# Mutations in a minibinder designed against a TfoX/Sxy family protein

The target was a TfoX/Sxy family protein from an unclassified Mesorhizobium.

Target sequence, possibly a single domain: MVERLRAALGQRAFTEQKMFGGTCFMLNGNMLIGTSKRGLLVRVGKAAHETAAARPHARPMEMGGRAMEGYVHVAPEGTATEADLDSWLDLALAFVETLPPKSKPAKVAKKRM

Starting binder sequence: QSKLLKELKKLIKELKQGKNKPEARRKLQRLKDKALEEMRDTDEFAKFVFAVWYFEDIMEEMEKKQ

Predicted complex (target, then binder):
């Protein structure tokens, strides 16, 4: 999954943060998509939440039995094809690209591509 | 890094050392509830979710092996 996301992100300025059992992809310091053995955590934002969570193999991200608005959990089956992955990535980018950059943009991020 | 994420990382380390097993689920639930109130719409939320999933995976493996 990490290699698929790198390929799909192409020449965009992103960074990766390794964490417990997964990798989080950041765009200008803002969380974009995380990947683990449980699938994807996709940041879609409040406006797209309801429609994104209704997609096949997707559900609202829940914490303590409560839905976390603006985040969707996509099971591995929901990204079986490159078209499915690109669709999720485009949705995340449509939201995250509207966010202001966080405190220090990654200066090296441009060269990762 | 948020205070809640630091607390969860500490709890994971304790769990892996075999400490606080009887209380681990209760402590995790308390951190989840706080994260829902304090970390919504933050970049740290995704990191917290992954730490929770990792913690739960460890708990499930330990219960299977018992």
């Amino acid at each position: 999954m990490v290699e698929r996301l790198r390929a799909a992100l192409g020449q965009r300025a992103f960074t990766e943060q390794k964490m417990f059992g997964g990798t989080c992809f950041m765009l200008n310091g803002n969380m974009l998509i995380g990947t683990s053995k449980r699938g994807l955590l996709v940041r879609v934002g409040k406006a797209a939440h309801e429609t994104a969570a209704a997609r096949p193999h997707a559900r609202p991200m829940e914490m303590g039995g409560r839905a976390m608005e603006g985040y969707v959990h996509v099971a591995p089956e929901g990204t079986a094809t490159e078209a499915d992955l690109d669709s999720w990535l485009d949705l995340a980018l449509a939201f995250v690209e509207t966010l202001p950059p966080k405190s220090k943009p990654a200066k090296v991020a441009k060269k990762r591509m | 890094q948020s205070k809640l994420l630091k607390e969860l990382k500490k709890l994971i380390k304790e769990l892996k050392q075999g400490k606080n097993k009887p209380e681990a689920r209760r402590k995790l639930q308390r951190l989840k509830d706080k994260a829902l109130e304090e970390m919504r719409d933050t970049d740290e939320f995704a990191k917290f979710v992954f730490a929770v999933w990792y913690f739960e995976d460890i708990m499930e493996e330990m219960e299977k092996k018992q």

Binding was never measured; all structures and outcomes described here are computational predictions.

## 1. Thr42Pro

Binder Thr42, at the start of helix 3, made a backbone hydrogen bond to target Tyr71. The Thr42Pro mutant was predicted to bind more avidly than the starting design and became the parent sequence. Pro42 packed against Tyr71, as did binder Ala46, while binder Asp43 gained a hydrogen bond to it. Proline suits the first turn of a helix and may have steadied this segment.

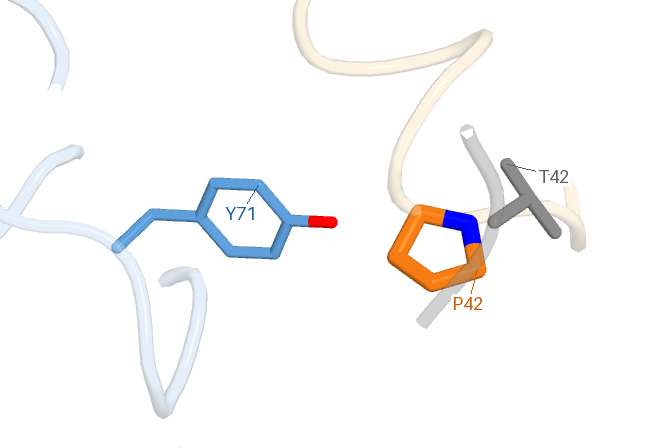
Thr42Pro beside target Tyr71, with the old side chain gray, the new one orange and target residues blue. Dashes in these pictures mark polar contacts in a single prediction; only those that persist from model to model count as bonds in the text.

## 2. Ile12Thr and Phe50Met

Binder Ile12 (helix 1) touched target Phe20, and Phe50 (helix 3) lay against target Cys24, Gly34 and Leu41. The bottom line on this pair was greatly improved predicted binding, and both mutations were carried forward. The new residues kept the same partners, while binder Lys47 reached target Cys24 and binder Trp53 gained a backbone hydrogen bond to target Arg38. Flexible methionine may have fitted better than a rigid ring, but neither mutation was tested alone.

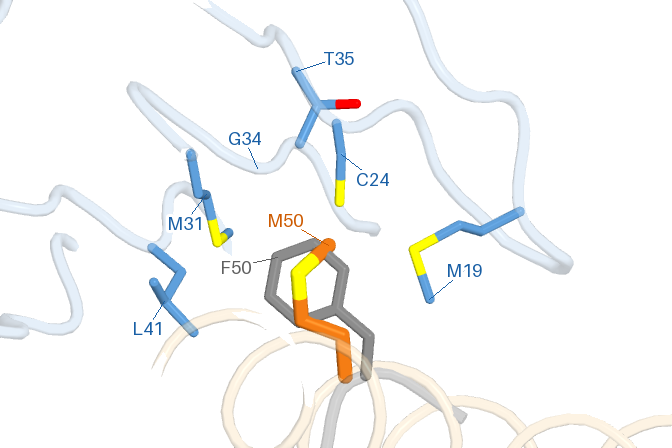
Phe50Met with target Cys24, Gly34 and Leu41.

## 3. Asp33Lys and Tyr54Met

Binder Asp33 (helix 2) had no persistent target contact, whereas Tyr54 (helix 3) rested on target Phe20 and Gly21. The modelled consequence was greatly weakened binding, so the parent sequence stood. Lys33 found no partner, and Met54 additionally reached target Gly22 and Ser36. Binder Pro42 and Asp43 lost some contact with target Tyr71, which may have outweighed that gain.

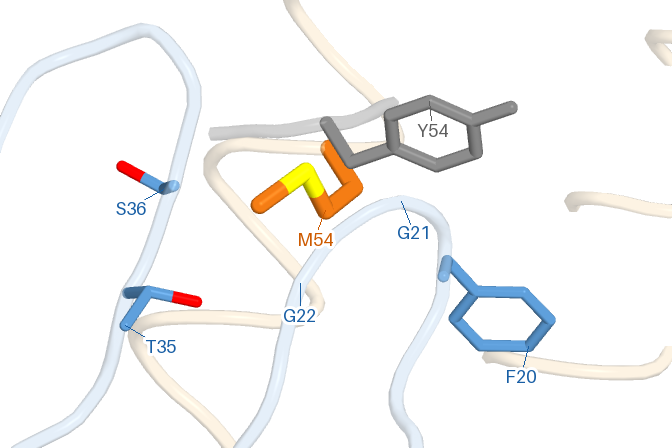
Tyr54Met with target Phe20, Gly21, Gly22 and Ser36.

## 4. Tyr54Met

This round changed only binder Tyr54, the partner of target Phe20 and Gly21. What Tyr54Met produced was weaker predicted binding, and it was dropped. Methionine touched the same residues, suggesting that the broad tyrosine ring covered them better. The larger loss in round 3 therefore probably also involved Asp33Lys.

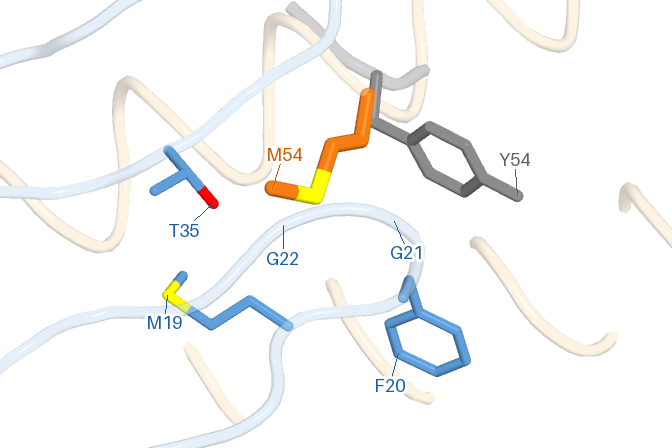
Tyr54Met with target Met19, Phe20 and Gly21.

## 5. Trp53Phe

Binder Trp53 (helix 3) contacted target Arg38, Met61 and His73, with a backbone hydrogen bond to Arg38. The Trp53Phe mutant was expected to bind about as well as the parent sequence, which was retained. Phe53 kept everything except the His73 contact, so the smaller aromatic ring appeared sufficient.

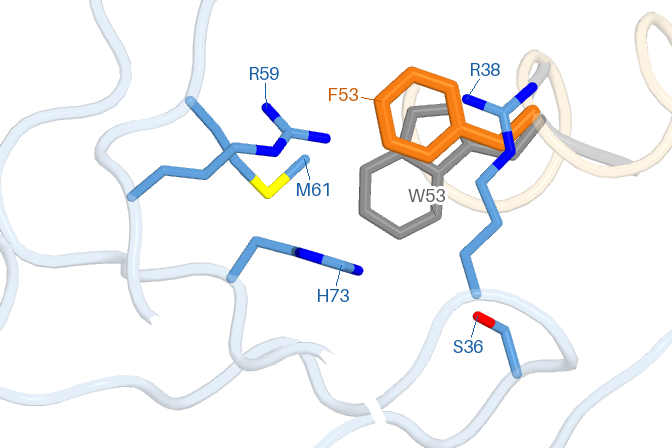
Trp53Phe with target Arg38, Met61 and His73.

## 6. Gln29Phe, Trp53Phe and Tyr54Met

Binder Gln29 (helix 2) had no regular partner; Trp53 met target Arg38, Met61 and His73, and Tyr54 met target Phe20 and Gly21. The bottom line was poorer computed binding, and the set was discarded. Phe29 did not engage the target, while Phe53 and Met54 made the contacts they had made singly. Tyr54Met, unfavorable by itself, was the likeliest cause.

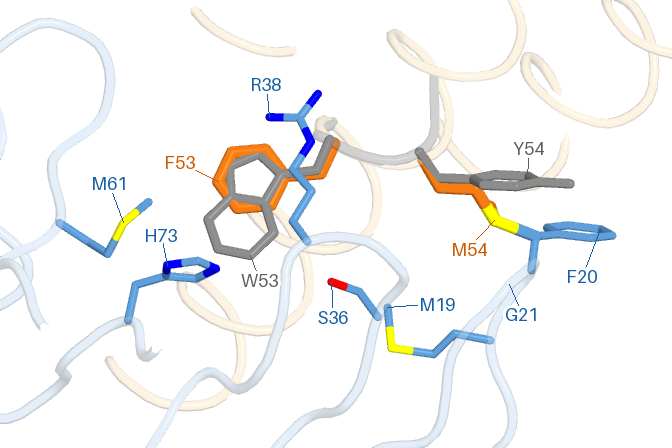
Trp53Phe and Tyr54Met with target Phe20, Gly21, Arg38 and Met61.

## 7. Arg40Leu and Met50Tyr

Binder Arg40, in a loop, grazed target Arg66, and Met50 lay on target Cys24, Gly34 and Leu41. The predicted consequence was greatly weakened binding, and neither mutation was kept. Leu40 made no lasting contact. Tyr50 left Cys24 and Leu41 for target Met19, Gly22, Thr35 and Ser36, hydrogen bonding to the Thr35 backbone. Together with round 2, this hinted that aromatic rings fitted position 50 poorly, although Arg40Leu could have contributed.

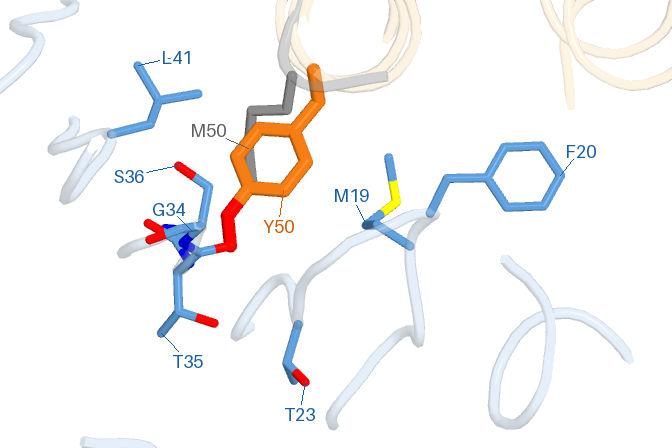
Met50Tyr with target Met19, Gly34, Thr35 and Leu41.

## 8. Pro42Ile and Asp43His

In helix 3, binder Pro42 and Asp43 both engaged target Tyr71. Asp43 also hydrogen bonded to the target Met31 backbone and formed salt bridges with target Arg43 and Lys102. What the pair produced was far weaker modelled binding, and it was rejected. Ile42 still touched Tyr71, and His43 lay against target Met26 and Met31, but their hydrogen bonds and salt bridges were gone. Losing the carboxylate beside these basic residues was probably costly.

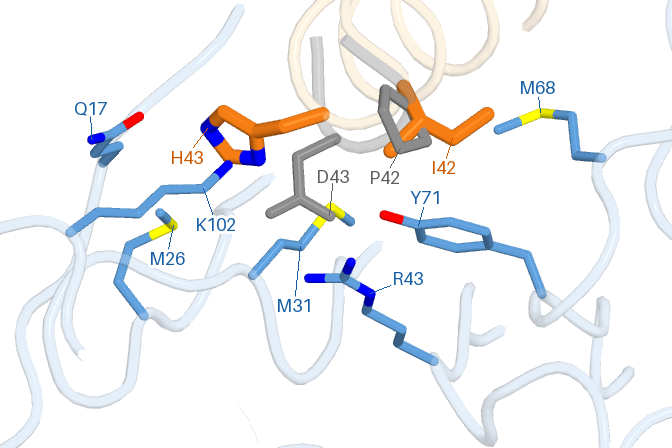
Pro42Ile and Asp43His with target Met31, Arg43, Tyr71 and Lys102.

## 9. Leu36Ile, Ala51Gly and Trp53Phe

Binder Leu36 (helix 2) touched target Met63, Gly64 and Arg66; Ala51 (helix 3) had no stable contact; and Trp53 met target Arg38, Met61 and His73. The triple mutant was predicted to bind more avidly than the parent sequence and replaced it. Ile36 kept the leucine's partners and, like binder Ala35, gained a backbone hydrogen bond to Arg66. Gly51 brushed target Phe20, which now met binder Leu5 and Leu8 instead of Thr12 and Lys13. Phe53 again gave up His73. Because Trp53Phe alone had been neutral, the benefit probably involved one or both of the other mutations.

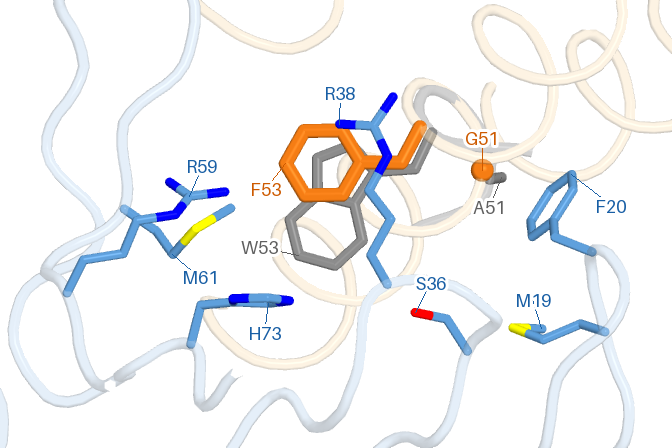
Ala51Gly and Trp53Phe with target Phe20, Arg38, Met61 and His73.

## 10. Leu8Ile, Tyr54Met and Asp57Ser

Binder Leu8 (helix 1) and Tyr54 shared target Phe20, Tyr54 also covered target Gly21, and Asp57 (helix 3) formed a salt bridge with target Arg38. The bottom line was poorer predicted binding, leaving the parent sequence in place. Ile8 and Met54 held Phe20, but the Gly21 contact disappeared. Ser57 only grazed Arg38, and binder Phe53 lost its hydrogen bond there. Removing the ring and the charge may both have mattered.

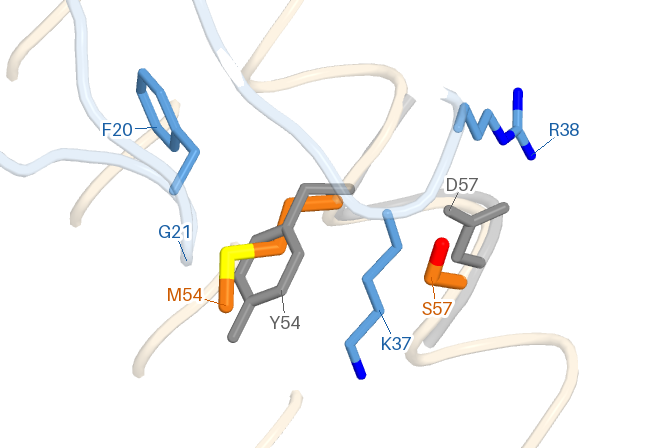
Tyr54Met and Asp57Ser with target Phe20, Gly21, Lys37 and Arg38.

## 11. Ala35Met, Asp41Trp and Lys47Thr

Binder Ala35 (helix 2) made a backbone hydrogen bond to target Arg66, and loop residue Asp41 formed a salt bridge with target Lys102. Lys47 (helix 3) hydrogen bonded to target Gln17 and lay across Met19, Cys24 and Met26. The computed consequence was greatly weakened binding, and the mutations were dropped. The binder could not be placed reliably on the target, so no new contacts were available to explain the result.

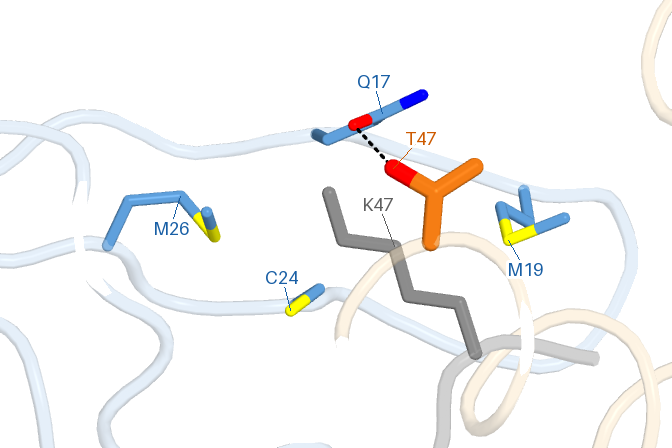
Lys47Thr with target Gln17, Met19, Cys24 and Met26.

## 12. Ala35Trp, Lys47Ser and Phe53Trp

Binder Ala35 bonded to target Arg66; Lys47 spanned target Gln17, Met19, Cys24 and Met26; and Phe53 met target Arg38 and Met61. What these mutations produced was far weaker predicted binding, and none was retained. Trp35 touched target Met63 without the Arg66 bond, and Ser47 only skimmed the surface. Trp53 contacted target Arg38, Leu41 and His73 but made no hydrogen bond. Since either ring had served at position 53 in round 5, bulk at 35 or shortening at 47 seemed the likelier cause.

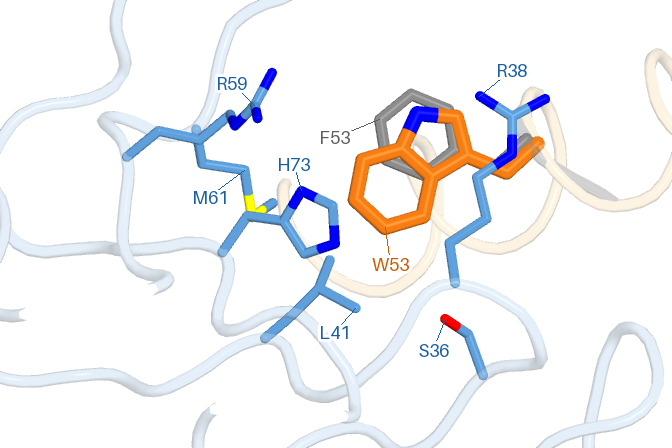
Phe53Trp with target Arg38, Leu41, Met61 and His73.

## 13. Asp43Met and Lys47Ile

Binder Asp43 made polar contacts with target Met31, Arg43, Tyr71 and Lys102, as Lys47 did with target Gln17. The double mutant was expected to bind less avidly than the parent sequence and was set aside. Met43 lay against target Met26, Asn30 and Met31, and Ile47 against target Met19 and Phe20. Nonpolar packing apparently did not compensate for the lost hydrogen bonds and salt bridges.

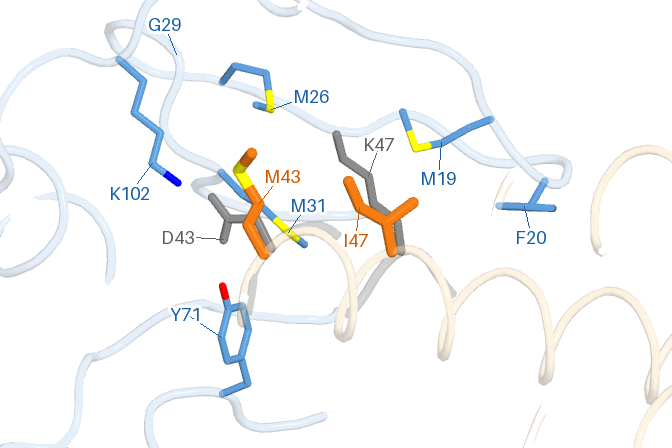
Asp43Met and Lys47Ile with target Met19, Met26, Met31 and Tyr71.

## 14. Val49Leu and Tyr54Phe

Binder Val49 (helix 3) sat against target Met63 and Met68, and Tyr54 against target Phe20 and Gly21. The bottom line was poorer modelled binding, and the pair was not kept. Phe54 preserved the tyrosine's contacts, whereas Leu49 exchanged Met63 for target Met61. Binder Val52 also lost Met63, and contacts with target Tyr71 thinned. The longer leucine may have shifted helix 3, although a role for the tyrosine hydroxyl was not excluded.

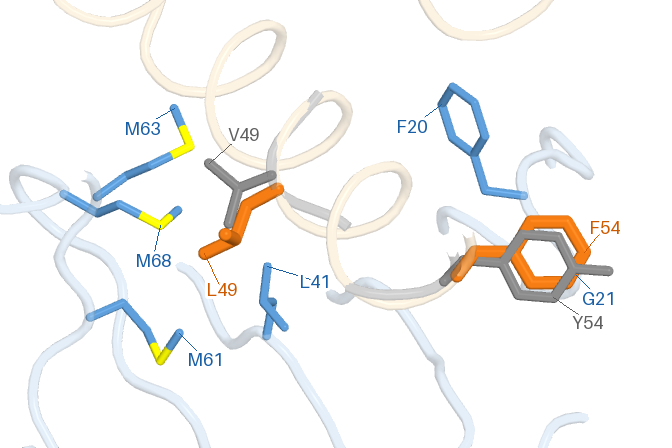
Val49Leu and Tyr54Phe with target Phe20, Met61, Met63 and Met68.

## 15. Gln1Asn

Gln1, at the binder's amino terminus, made only glancing contact with target Met19. The predicted consequence of Gln1Asn was essentially preserved binding, and the parent sequence stood. Asn1 had no persistent partner, suggesting that the terminus contributed little. A salt bridge appeared between binder Glu61 and target Lys37 without evident benefit.

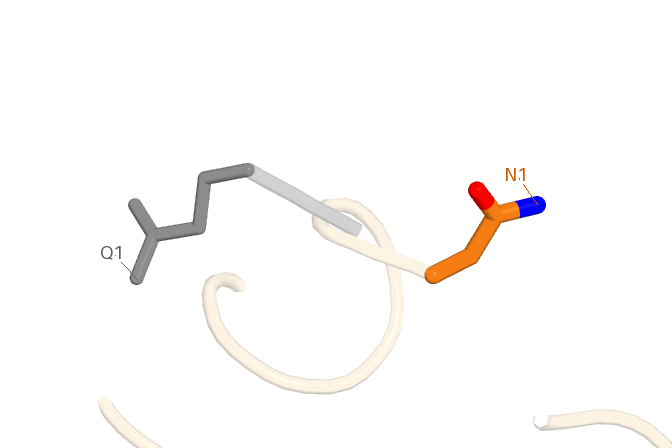
Gln1Asn, with the old binder laid onto the new pose and no target residue near enough to draw.

## 16. Ala46Val

Binder Ala46 (helix 3) was tucked against target Met31 and Tyr71. What Ala46Val produced was weaker computed binding, so alanine stayed. Val46 additionally reached target Leu41 and Met68, but binder Pro42 lost its backbone hydrogen bond to Tyr71. The branched side chain probably crowded a closely fitting site, illustrating that added contacts need not help.

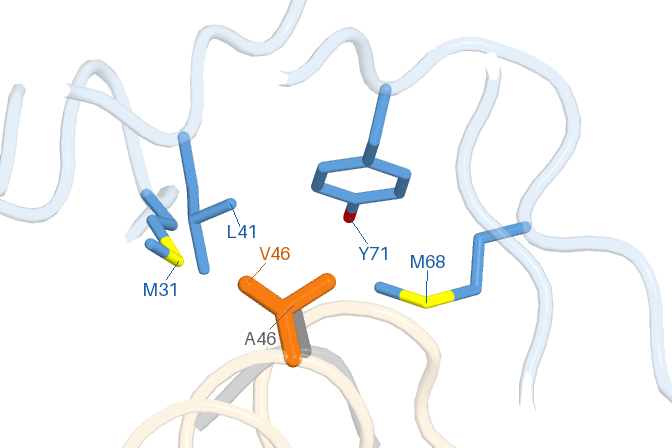
Ala46Val with target Met31, Leu41, Met68 and Tyr71.

## 17. Lys32Asn, Ala46Val and Tyr54Val

Binder Lys32 (helix 2) touched target Met63; Ala46 met target Met31 and Tyr71; and Tyr54 covered target Phe20 and Gly21. This mutant was predicted to bind far less avidly than the parent sequence and was discarded. Asn32 kept Met63, Val46 added target Leu41 and Met61, and Val54 lost Gly21. Backbone hydrogen bonds to target Tyr71 and Arg38 disappeared. Crowding at position 46 may have compounded the loss of the ring at 54.

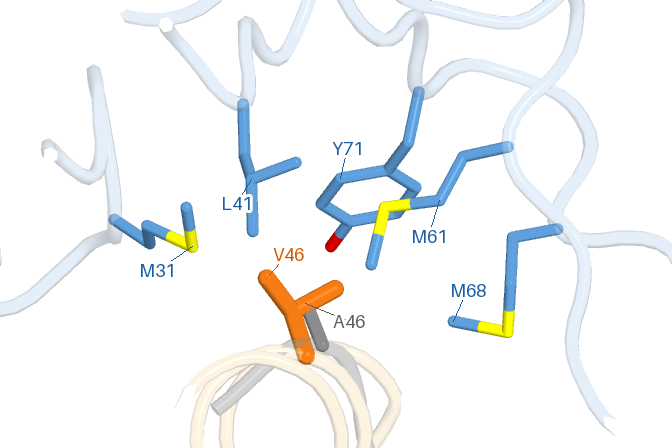
Ala46Val with target Met31, Leu41, Met61 and Tyr71.

## 18. Ala35Tyr, Phe53Gln and Asp57Gln

Binder Ala35 bonded to target Arg66, Phe53 rested on target Arg38 and Met61, and Asp57 paired with Arg38. The modelled consequence was greatly weakened binding, and the parent sequence was retained. Tyr35 and Gln53 made only marginal contacts, while Gln57 touched Arg38 without a salt bridge. Binder Glu60 paired with Arg38 instead, apparently too little to offset the lost packing and hydrogen bonds.

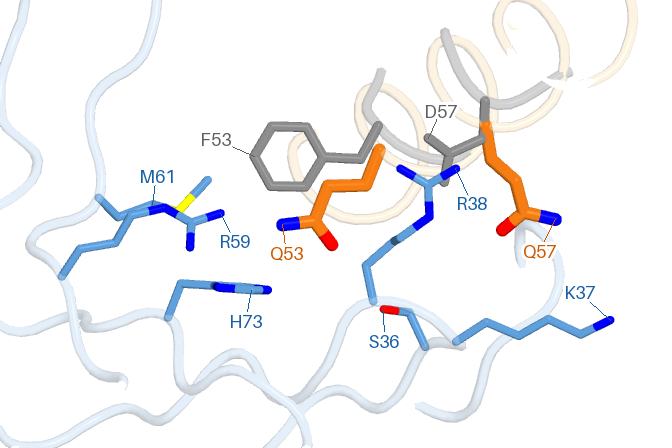
Phe53Gln and Asp57Gln with target Ser36, Arg38, Met61 and His73.

## Final design and target preferences

The best design arose in round 9 and carried Ile12Thr, Leu36Ile, Thr42Pro, Phe50Met, Ala51Gly and Trp53Phe. It was predicted to bind far better than the starting design, with a confidently modelled interface.

Final binder sequence: QSKLLKELKKLTKELKQGKNKPEARRKLQRLKDKAIEEMRDPDEFAKFVMGVFYFEDIMEEMEKKQ

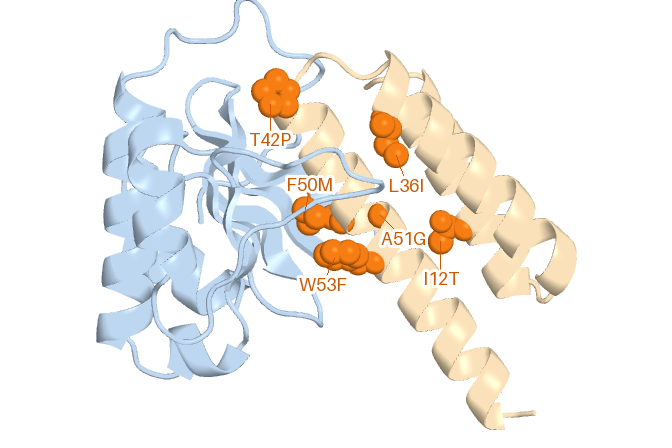
The final complex, with the target pale blue, the binder pale orange and side chains that differ from the start as orange spheres.

The predictions favored an interface carried by binder helix 3. At its start, they favored Pro42 against target Tyr71, an acidic residue at 43 facing target Arg43 and Lys102, and a small alanine at 46. Further along, they favored a long lysine at 47 reaching target Gln17, compact valine at 49 beside target Met63 and Met68, and flexible methionine at 50 over target Gly34 and Leu41. Tyr54 suited target Phe20 and Gly21, while an aromatic ring at 53 and an acid at 57 suited target Arg38. On the flanks, binder Leu5, Leu8 and Lys9 covered target Phe20, and binder Ala35 and Ile36 engaged target Arg66.

Single mutations argued against valine at binder position 46 and methionine at 54. Less directly, because the evidence came from combined mutations, the predictions disfavored bulky residues at 35, aromatic rings at 50, glutamine at 53, shorter side chains at 47, and loss of charge at 43 or 57. They also tended to disfavor changes that gained packing at the expense of hydrogen bonds to target Tyr71.